The starting design is a 77-residue helical minibinder directed at a PB1 domain-containing protein from Umbelopsis.

Target sequence, possibly a single domain of that protein: MLTTYLAKNGSKDVRLLLHSPQAEHWPALLGRLQRKFNDDSIHSLKYLDADGNYSIIADSEDLMVAVESITSSRAELLCWTMRYGESI

Starting design: SRPTIRELFEILRRRILRRTGRPKAAVIESALALFASRLRLYRKRAERGEEEEDEEEIERILRNAEDFAEEFERRAA

Predicted structure:
Amino acid sequence: MLTTYLAKNGSKDVRLLLHSPQAEHWPALLGRLQRKFNDDSIHSLKYLDADGNYSIIADSEDLMVAVESITSSRAELLCWTMRYGESI
Amino acid sequence: SRPTIRELFEILRRRILRRTGRPKAAVIESALALFASRLRLYRKRAERGEEEEDEEEIERILRNAEDFAEEFERRAA
């Protein structure tokens, strides 16, 4: 299953397409985000879960939980980058 | 009885202070946010009967948040 990540960093956003949650490790996704935003201070993603709570992706287990929670027919996850030096 | 999220926040805050000394507010707040995110999702699965709440797993979540705080402090310095 392909999963699209809509990651936002300030006024910029990017769309990343992943083949499978278990084939994509968090470090690889994080590295791609850091390159796309030219920002190596990015350490995690924040997304709004189905209960209306912000949830955090900071490792591969978090990523799998987030992907498994997607209910959108477009298989997309809207998320925001979080950086060192600012509160989540 | 199981600890409340507030009680666990106090434990985590003390552990972070012990390991890092005088961390910036963003370090504490971010570690607490990560911990809260993981604890909430874990407890939700337990409430739905998908897992049984395990003290060792809560300790793992605490430890991971402490490690995150230490790395955050290093990277934010």

All structures and effects on binding described here are computed, and none has been tested by experiment.

Binder helix 2 forms most of the interface. At its centre, L34 and S37 rest against target I56, and S37 also hydrogen bonds to that residue's backbone. At one end, E29, S30 and A33 meet the target's C-terminal tail, E86 to I88. Toward the other, R38 forms salt bridges with target D59 and D62, R40 engages the target strand from N53 to S55, and K44 pairs with target D51. On binder helix 3, F68, F72 and R75 cover a patch around target H43 and Y84, while R60 pairs with target E61, which also lies near the like-charged binder E57. Each variant is built from and compared with the best design so far, called the incumbent.

## Variant 1: S30A/A33F/R38F

The S30A/A33F/R38F variant ranks far worse than the starting design and is dropped. It cannot be placed reliably on the target. Alanine lacks the hydroxyl that bonded to the backbone of target E86 and I88, F33 adds bulk beside target I88, and F38 cannot form salt bridges. Any of these could be responsible.

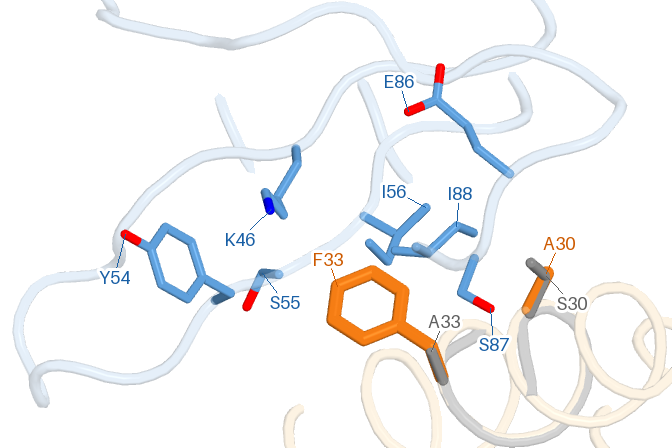
A33F and S30A overlaid on the earlier pose near target I56, E86 and I88, with old side chains gray, new ones orange and target residues blue. The close-ups each come from a single predicted structure, whose polar contacts are dashed; only those that persist from model to model count as bonds in the text.

## Variant 2: E29I/A33M/S37V

E29I/A33M/S37V is a much poorer predicted binder, with no dependable placement, so the starting design stays. The hydrophobic replacements cannot reproduce the side-chain hydrogen bonds from E29 to target S87 or from S37 to the target I56 backbone. Methionine may also crowd target I88.

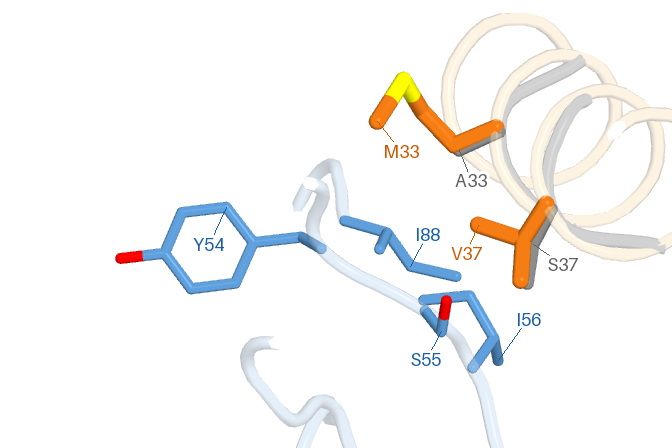
S37V and A33M overlaid on the earlier pose, with target Y54, S55, I56 and I88.

## Variant 3: A26T

With A26T, the modelled interface improves, and this variant becomes the incumbent. On helix 2, A26 only grazed target E86 and S87, and threonine extends that light contact to target G85. The larger side chain may fit the tail more closely, although such faint contacts do not fully explain the gain.

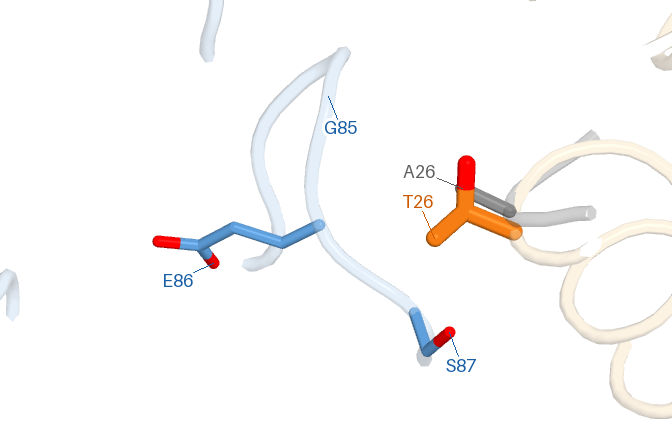
A26T beside target G85, E86 and S87.

## Variant 4: L34A/R40Q

L34A/R40Q ranks far worse than the A26T incumbent and is discarded. Its position on the target is uncertain. Alanine removes most of the nonpolar surface that met target I56, while glutamine is shorter than arginine and may fall short of target Y54 and S55.

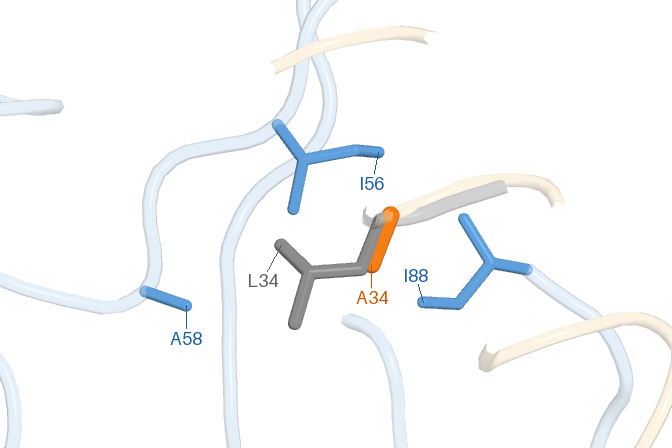
L34A overlaid on the earlier pose, with target I56, A58 and I88.

## Variant 5: S30H/R40K

The modelled interface deteriorates with S30H/R40K, and neither edit is kept. H30 lies against target H43 and I88 and retains the bond to the target E86 backbone, but loses that to I88. K40 still touches target N53 without the hydrogen bonds to target Y54 and S55, suggesting that its amine cannot stand in for arginine's broad guanidinium group. Elsewhere, L34 gains target A58, while A33 loses target I88 and F72 loses target G85.

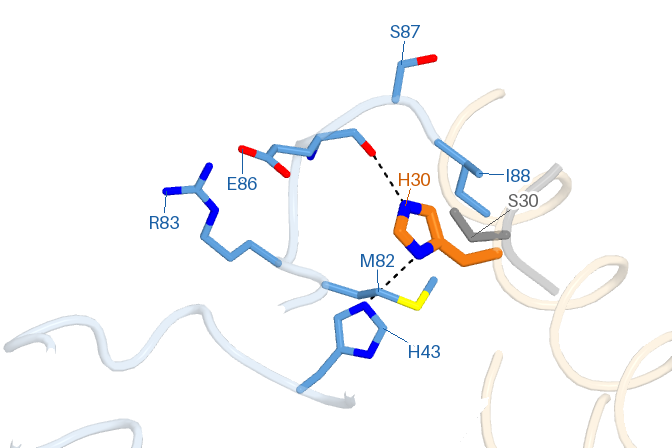
S30H among target H43, M82, E86 and I88.

## Variant 6: K44R

K44R gives a much poorer predicted binder and is rejected. Arginine keeps the salt bridge to target D51, lies against that residue and also reaches target D49. Farther along helix 2, however, S30 loses its bond to the target I88 backbone. The helix may shift to accommodate arginine, but the contacts do not account for so large a decline.

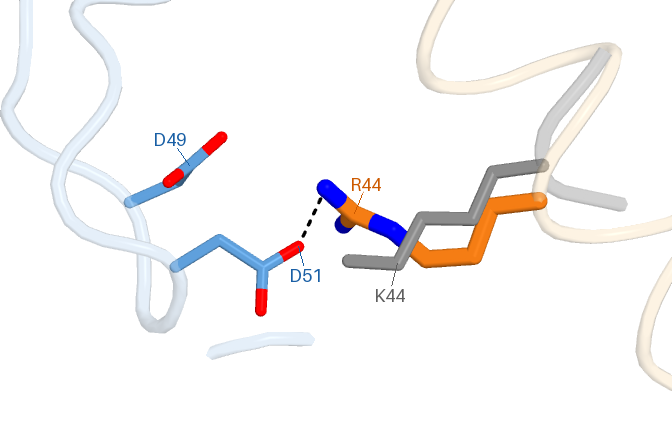
K44R with target D49 and D51.

## Variant 7: R38A

R38A alone ranks far worse, leaving the incumbent in place. The edit removes the positive charge that paired with target D59 and D62, and no reliable complex emerges. Because nothing else is edited, the result points to R38 as an anchor on this acidic patch.

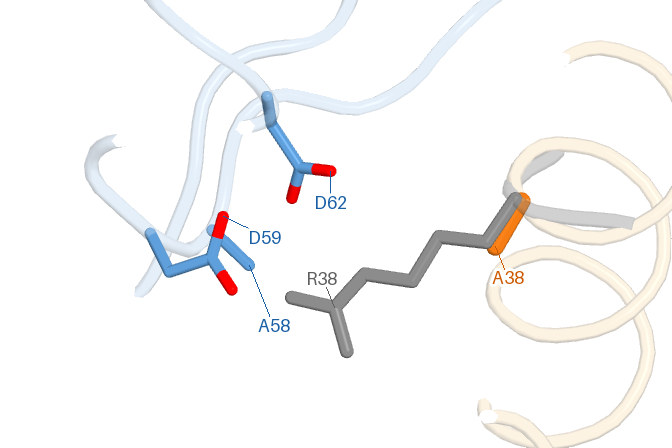
R38A overlaid on the earlier pose, with target A58, D59 and D62.

## Variant 8: F68L

With F68L, the modelled interface deteriorates sharply, and phenylalanine is retained. In the incumbent, this helix 3 ring lies against target H43 and I88, whereas leucine makes no lasting target contact. S30 also loses its hold on target E86 and I88, so the ring may help position the tail. New contacts from T26 to target G85 and from L34 to target A58 do not compensate.

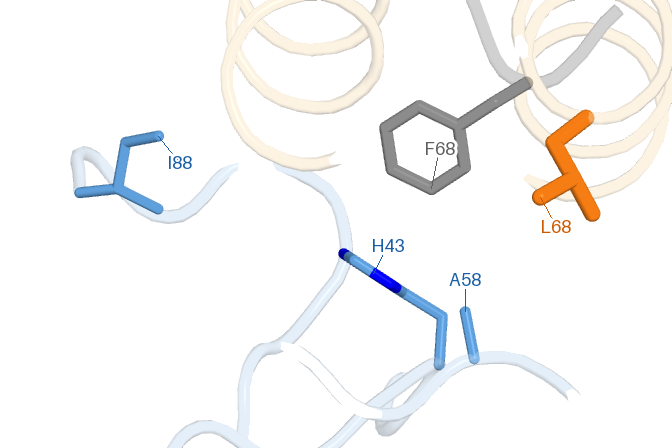
F68L with target H43, A58 and I88.

## Variant 9: L34A/R40I/E71I

L34A/R40I/E71I is a far poorer predicted binder and is set aside. Its binding mode is unresolved. The edits trim the side chain facing target I56, remove the hydrogen bond donors facing target Y54 and S55, and replace a helix 3 glutamate that rests on target Y84. Their effects cannot be separated.

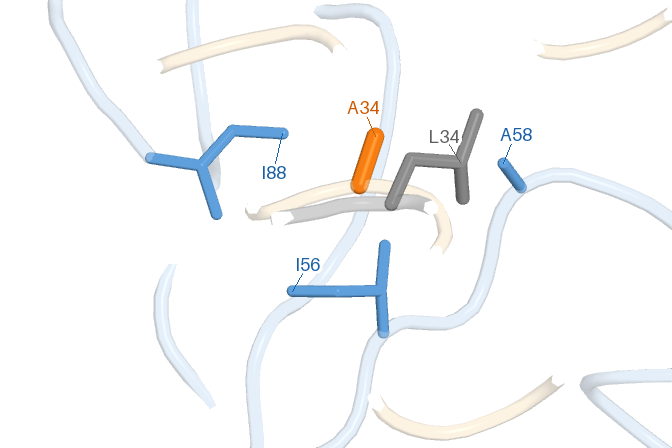
L34A superimposed on the earlier pose near target I56, A58 and I88.

## Variant 10: E29D/R40Q

The E29D/R40Q pair ranks much worse and is not carried forward. D29 only brushes target S87, where glutamate made a hydrogen bond. Q40 scarcely reaches target N53 and loses the bonds to target Y54 and S55. Both replacements are polar but shorter, which suggests that reach matters at one or both sites.

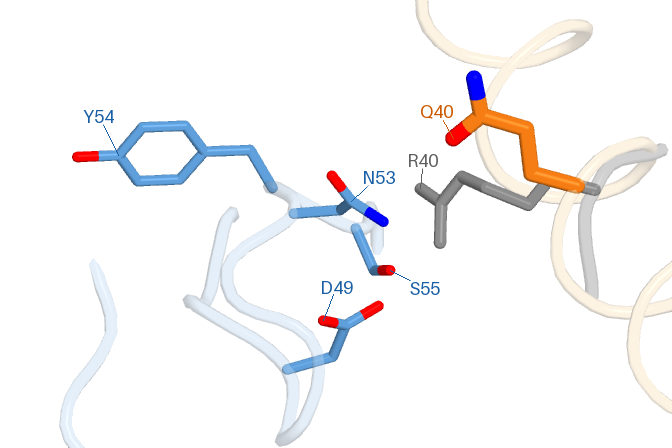
R40Q with target D49, N53, Y54 and S55.

## Variant 11: K44L/F72G

K44L/F72G yields a much poorer predicted binder that cannot be positioned with confidence, so the incumbent stands. Leucine cannot replace the salt bridge to target D51. Glycine removes the ring that covered target H43, Y84 and G85, and its flexibility may also weaken helix 3.

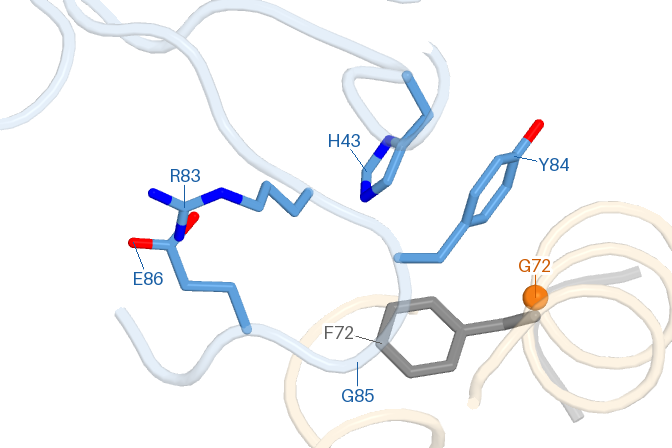
F72G with target H43, Y84 and G85.

## Variant 12: L34S

On its own, L34S ranks far worse and is dropped. A small polar side chain replaces the leucine that met target I56, and the binder no longer finds a well-defined position. Along with the variants containing L34A, this suggests that the centre of the interface needs a sizeable hydrophobic group here.

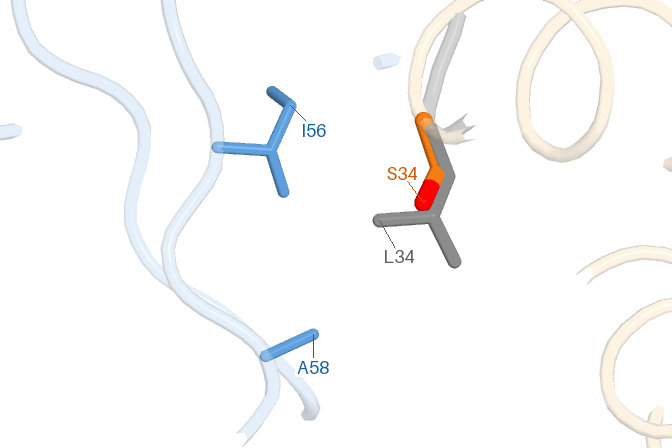
L34S overlaid on the earlier pose, with target I56 and A58.

## Variant 13: E29L/R38A

E29L/R38A is a far poorer predicted binder, lacks a reliable placement and is discarded. Leucine cannot make the side-chain hydrogen bond to target S87, and alanine cannot pair with target D59 and D62. R38A causes a large decline by itself, so little can be inferred about E29L.

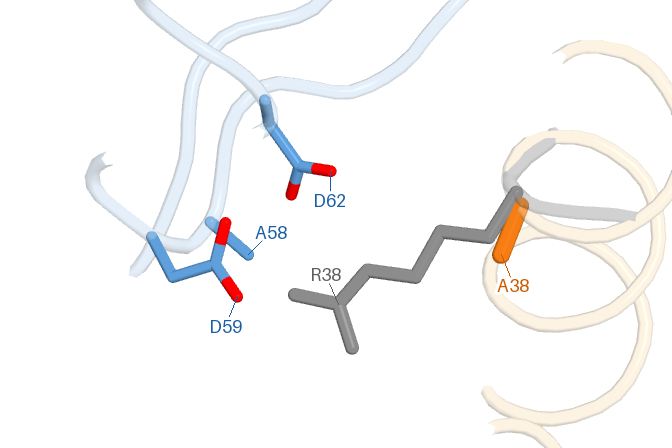
R38A superimposed on the earlier pose near target A58, D59 and D62.

## Variant 14: R40P/L41P/E71L

With R40P/L41P/E71L, the design ranks far worse, and the incumbent is unchanged. No credible complex is obtained. Before editing, R40 bonded to the target strand, L41 lightly touched target D49, S55 and V65, and E71 met target Y84. Proline lacks a backbone amide hydrogen, so consecutive prolines probably disrupt helix 2 as well as removing contacts.

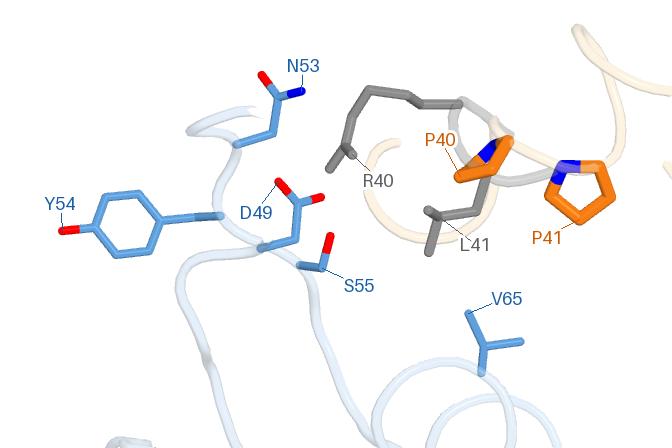
R40P and L41P overlaid on the earlier pose, with target D49, N53, Y54, S55 and V65.

## Variant 15: S30N/L41R

The modelled interface improves with S30N/L41R, and both edits join A26T in the new incumbent. Where L41 made only glancing contact, R41 lies along target V65 and forms a salt bridge with target D62. N30 keeps the bond to the target E86 backbone but gives up target I88, and E29 loses its bond to target S87. The added charge pairing plausibly outweighs these losses, although neither edit is tested alone.

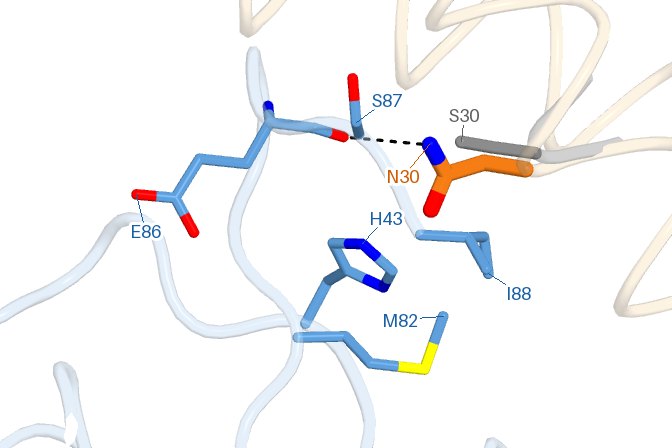
S30N among target H43, M82, E86, S87 and I88.

## Variant 16: F9Q/I28V

Under F9Q/I28V, the modelled interface deteriorates greatly, and the edits are rejected. Neither position 9 on helix 1 nor position 28 on helix 2 contacts the target steadily, before or after. Yet S37 loses its packing against target I56, E71 leaves target Y84, and R75 trades a hydrogen bond to the target D40 backbone for one to target Y84. The original hydrophobic residues may support the binder's fold and so align its contact helices.

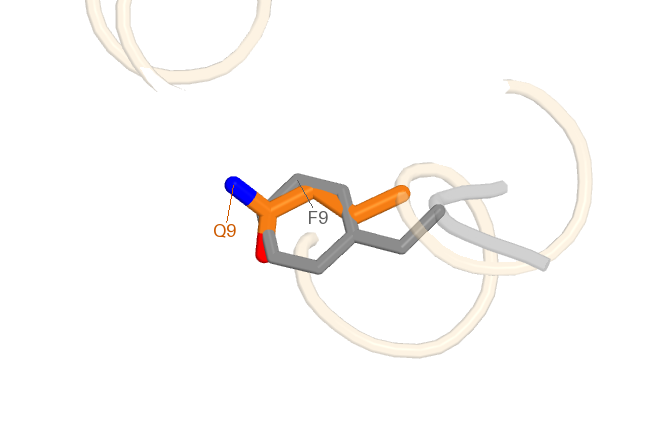
F9Q on the binder, with no target residue near enough to be drawn.

## Variant 17: E47A/E56A/F72L

E47A/E56A/F72L is a better predicted binder and becomes the incumbent. L72 retains contact with target H43 and Y84 but not target G85, which T26 now meets. E71 loses target Y84, and R75 loses its bond to target D40. Positions 47 and 56 have no lasting target contact in either form, but alanine favors helices, and removing glutamates may ease repulsion from an acidic target. The contacts do not identify which edit helps.

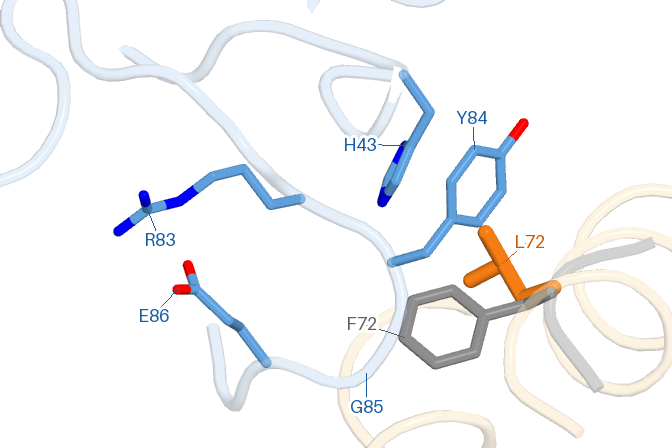
F72L with target H43, Y84 and G85.

## Variant 18: R38E/R40Y/R75M

R38E/R40Y/R75M ranks far worse, has no dependable placement and is not retained. E38 puts a negative charge where arginine paired with target D59 and D62, making repulsion a likely contributor. Replacing R40 beside target N53 and R75 beside target Y84 may add to the loss.

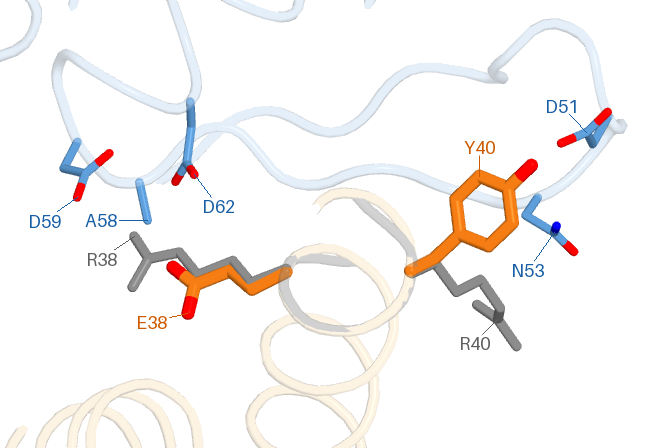
R40Y and R38E overlaid on the earlier pose, with target D51, N53, D59 and D62.

## Final design and target preferences

The best design is variant 17, which carries A26T/S30N/L41R/E47A/E56A/F72L. It ranks far better than the starting design, and its interface is predicted with confidence.

Final sequence: SRPTIRELFEILRRRILRRTGRPKATVIENALALFASRLRRYRKRAARGEEEEDEAEIERILRNAEDFAEELERRAA

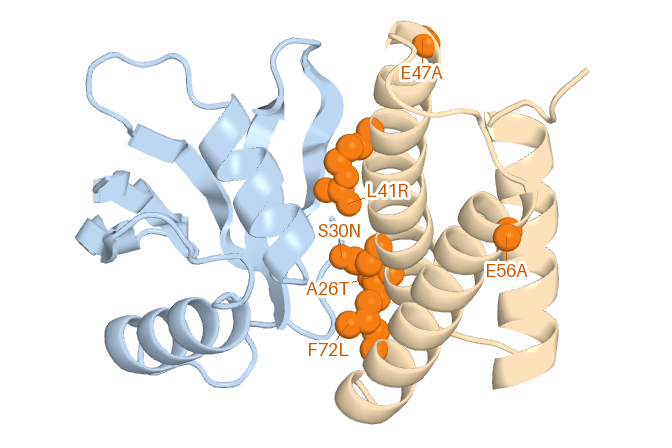
The whole final complex, with the target pale blue, the binder pale orange and side chains that differ from the start as orange spheres.

The predictions favor a helix with a hydrophobic centre and positive charges facing the target's aspartates. Binder L34 supplies nonpolar bulk against target I56, flanked by the small A33 and by S37, which bonds to the target backbone. R38 pairs with target D59 and D62, R41 with target D62, and K44 with target D51. Arginine is also favored at position 40, beside target N53, although it is replaced only in combination with other edits.

At the target's tail, the predictions favor modest polar side chains, with threonine at binder position 26 and serine or asparagine at 30. On helix 3, they favor an aromatic ring at 68 against target H43, whereas leucine suffices at 72 against target H43 and Y84 in the combination tested.

They argue against removing or reversing the charge at binder position 38, shrinking 34 or 68, and exchanging lysine for arginine at 44, despite the extra salt bridge. Combined edits also caution against prolines in helix 2, bulky residues at 33, glycine at 72, and weakening hydrophobic residues such as F9 and I28 that may hold the binder in shape.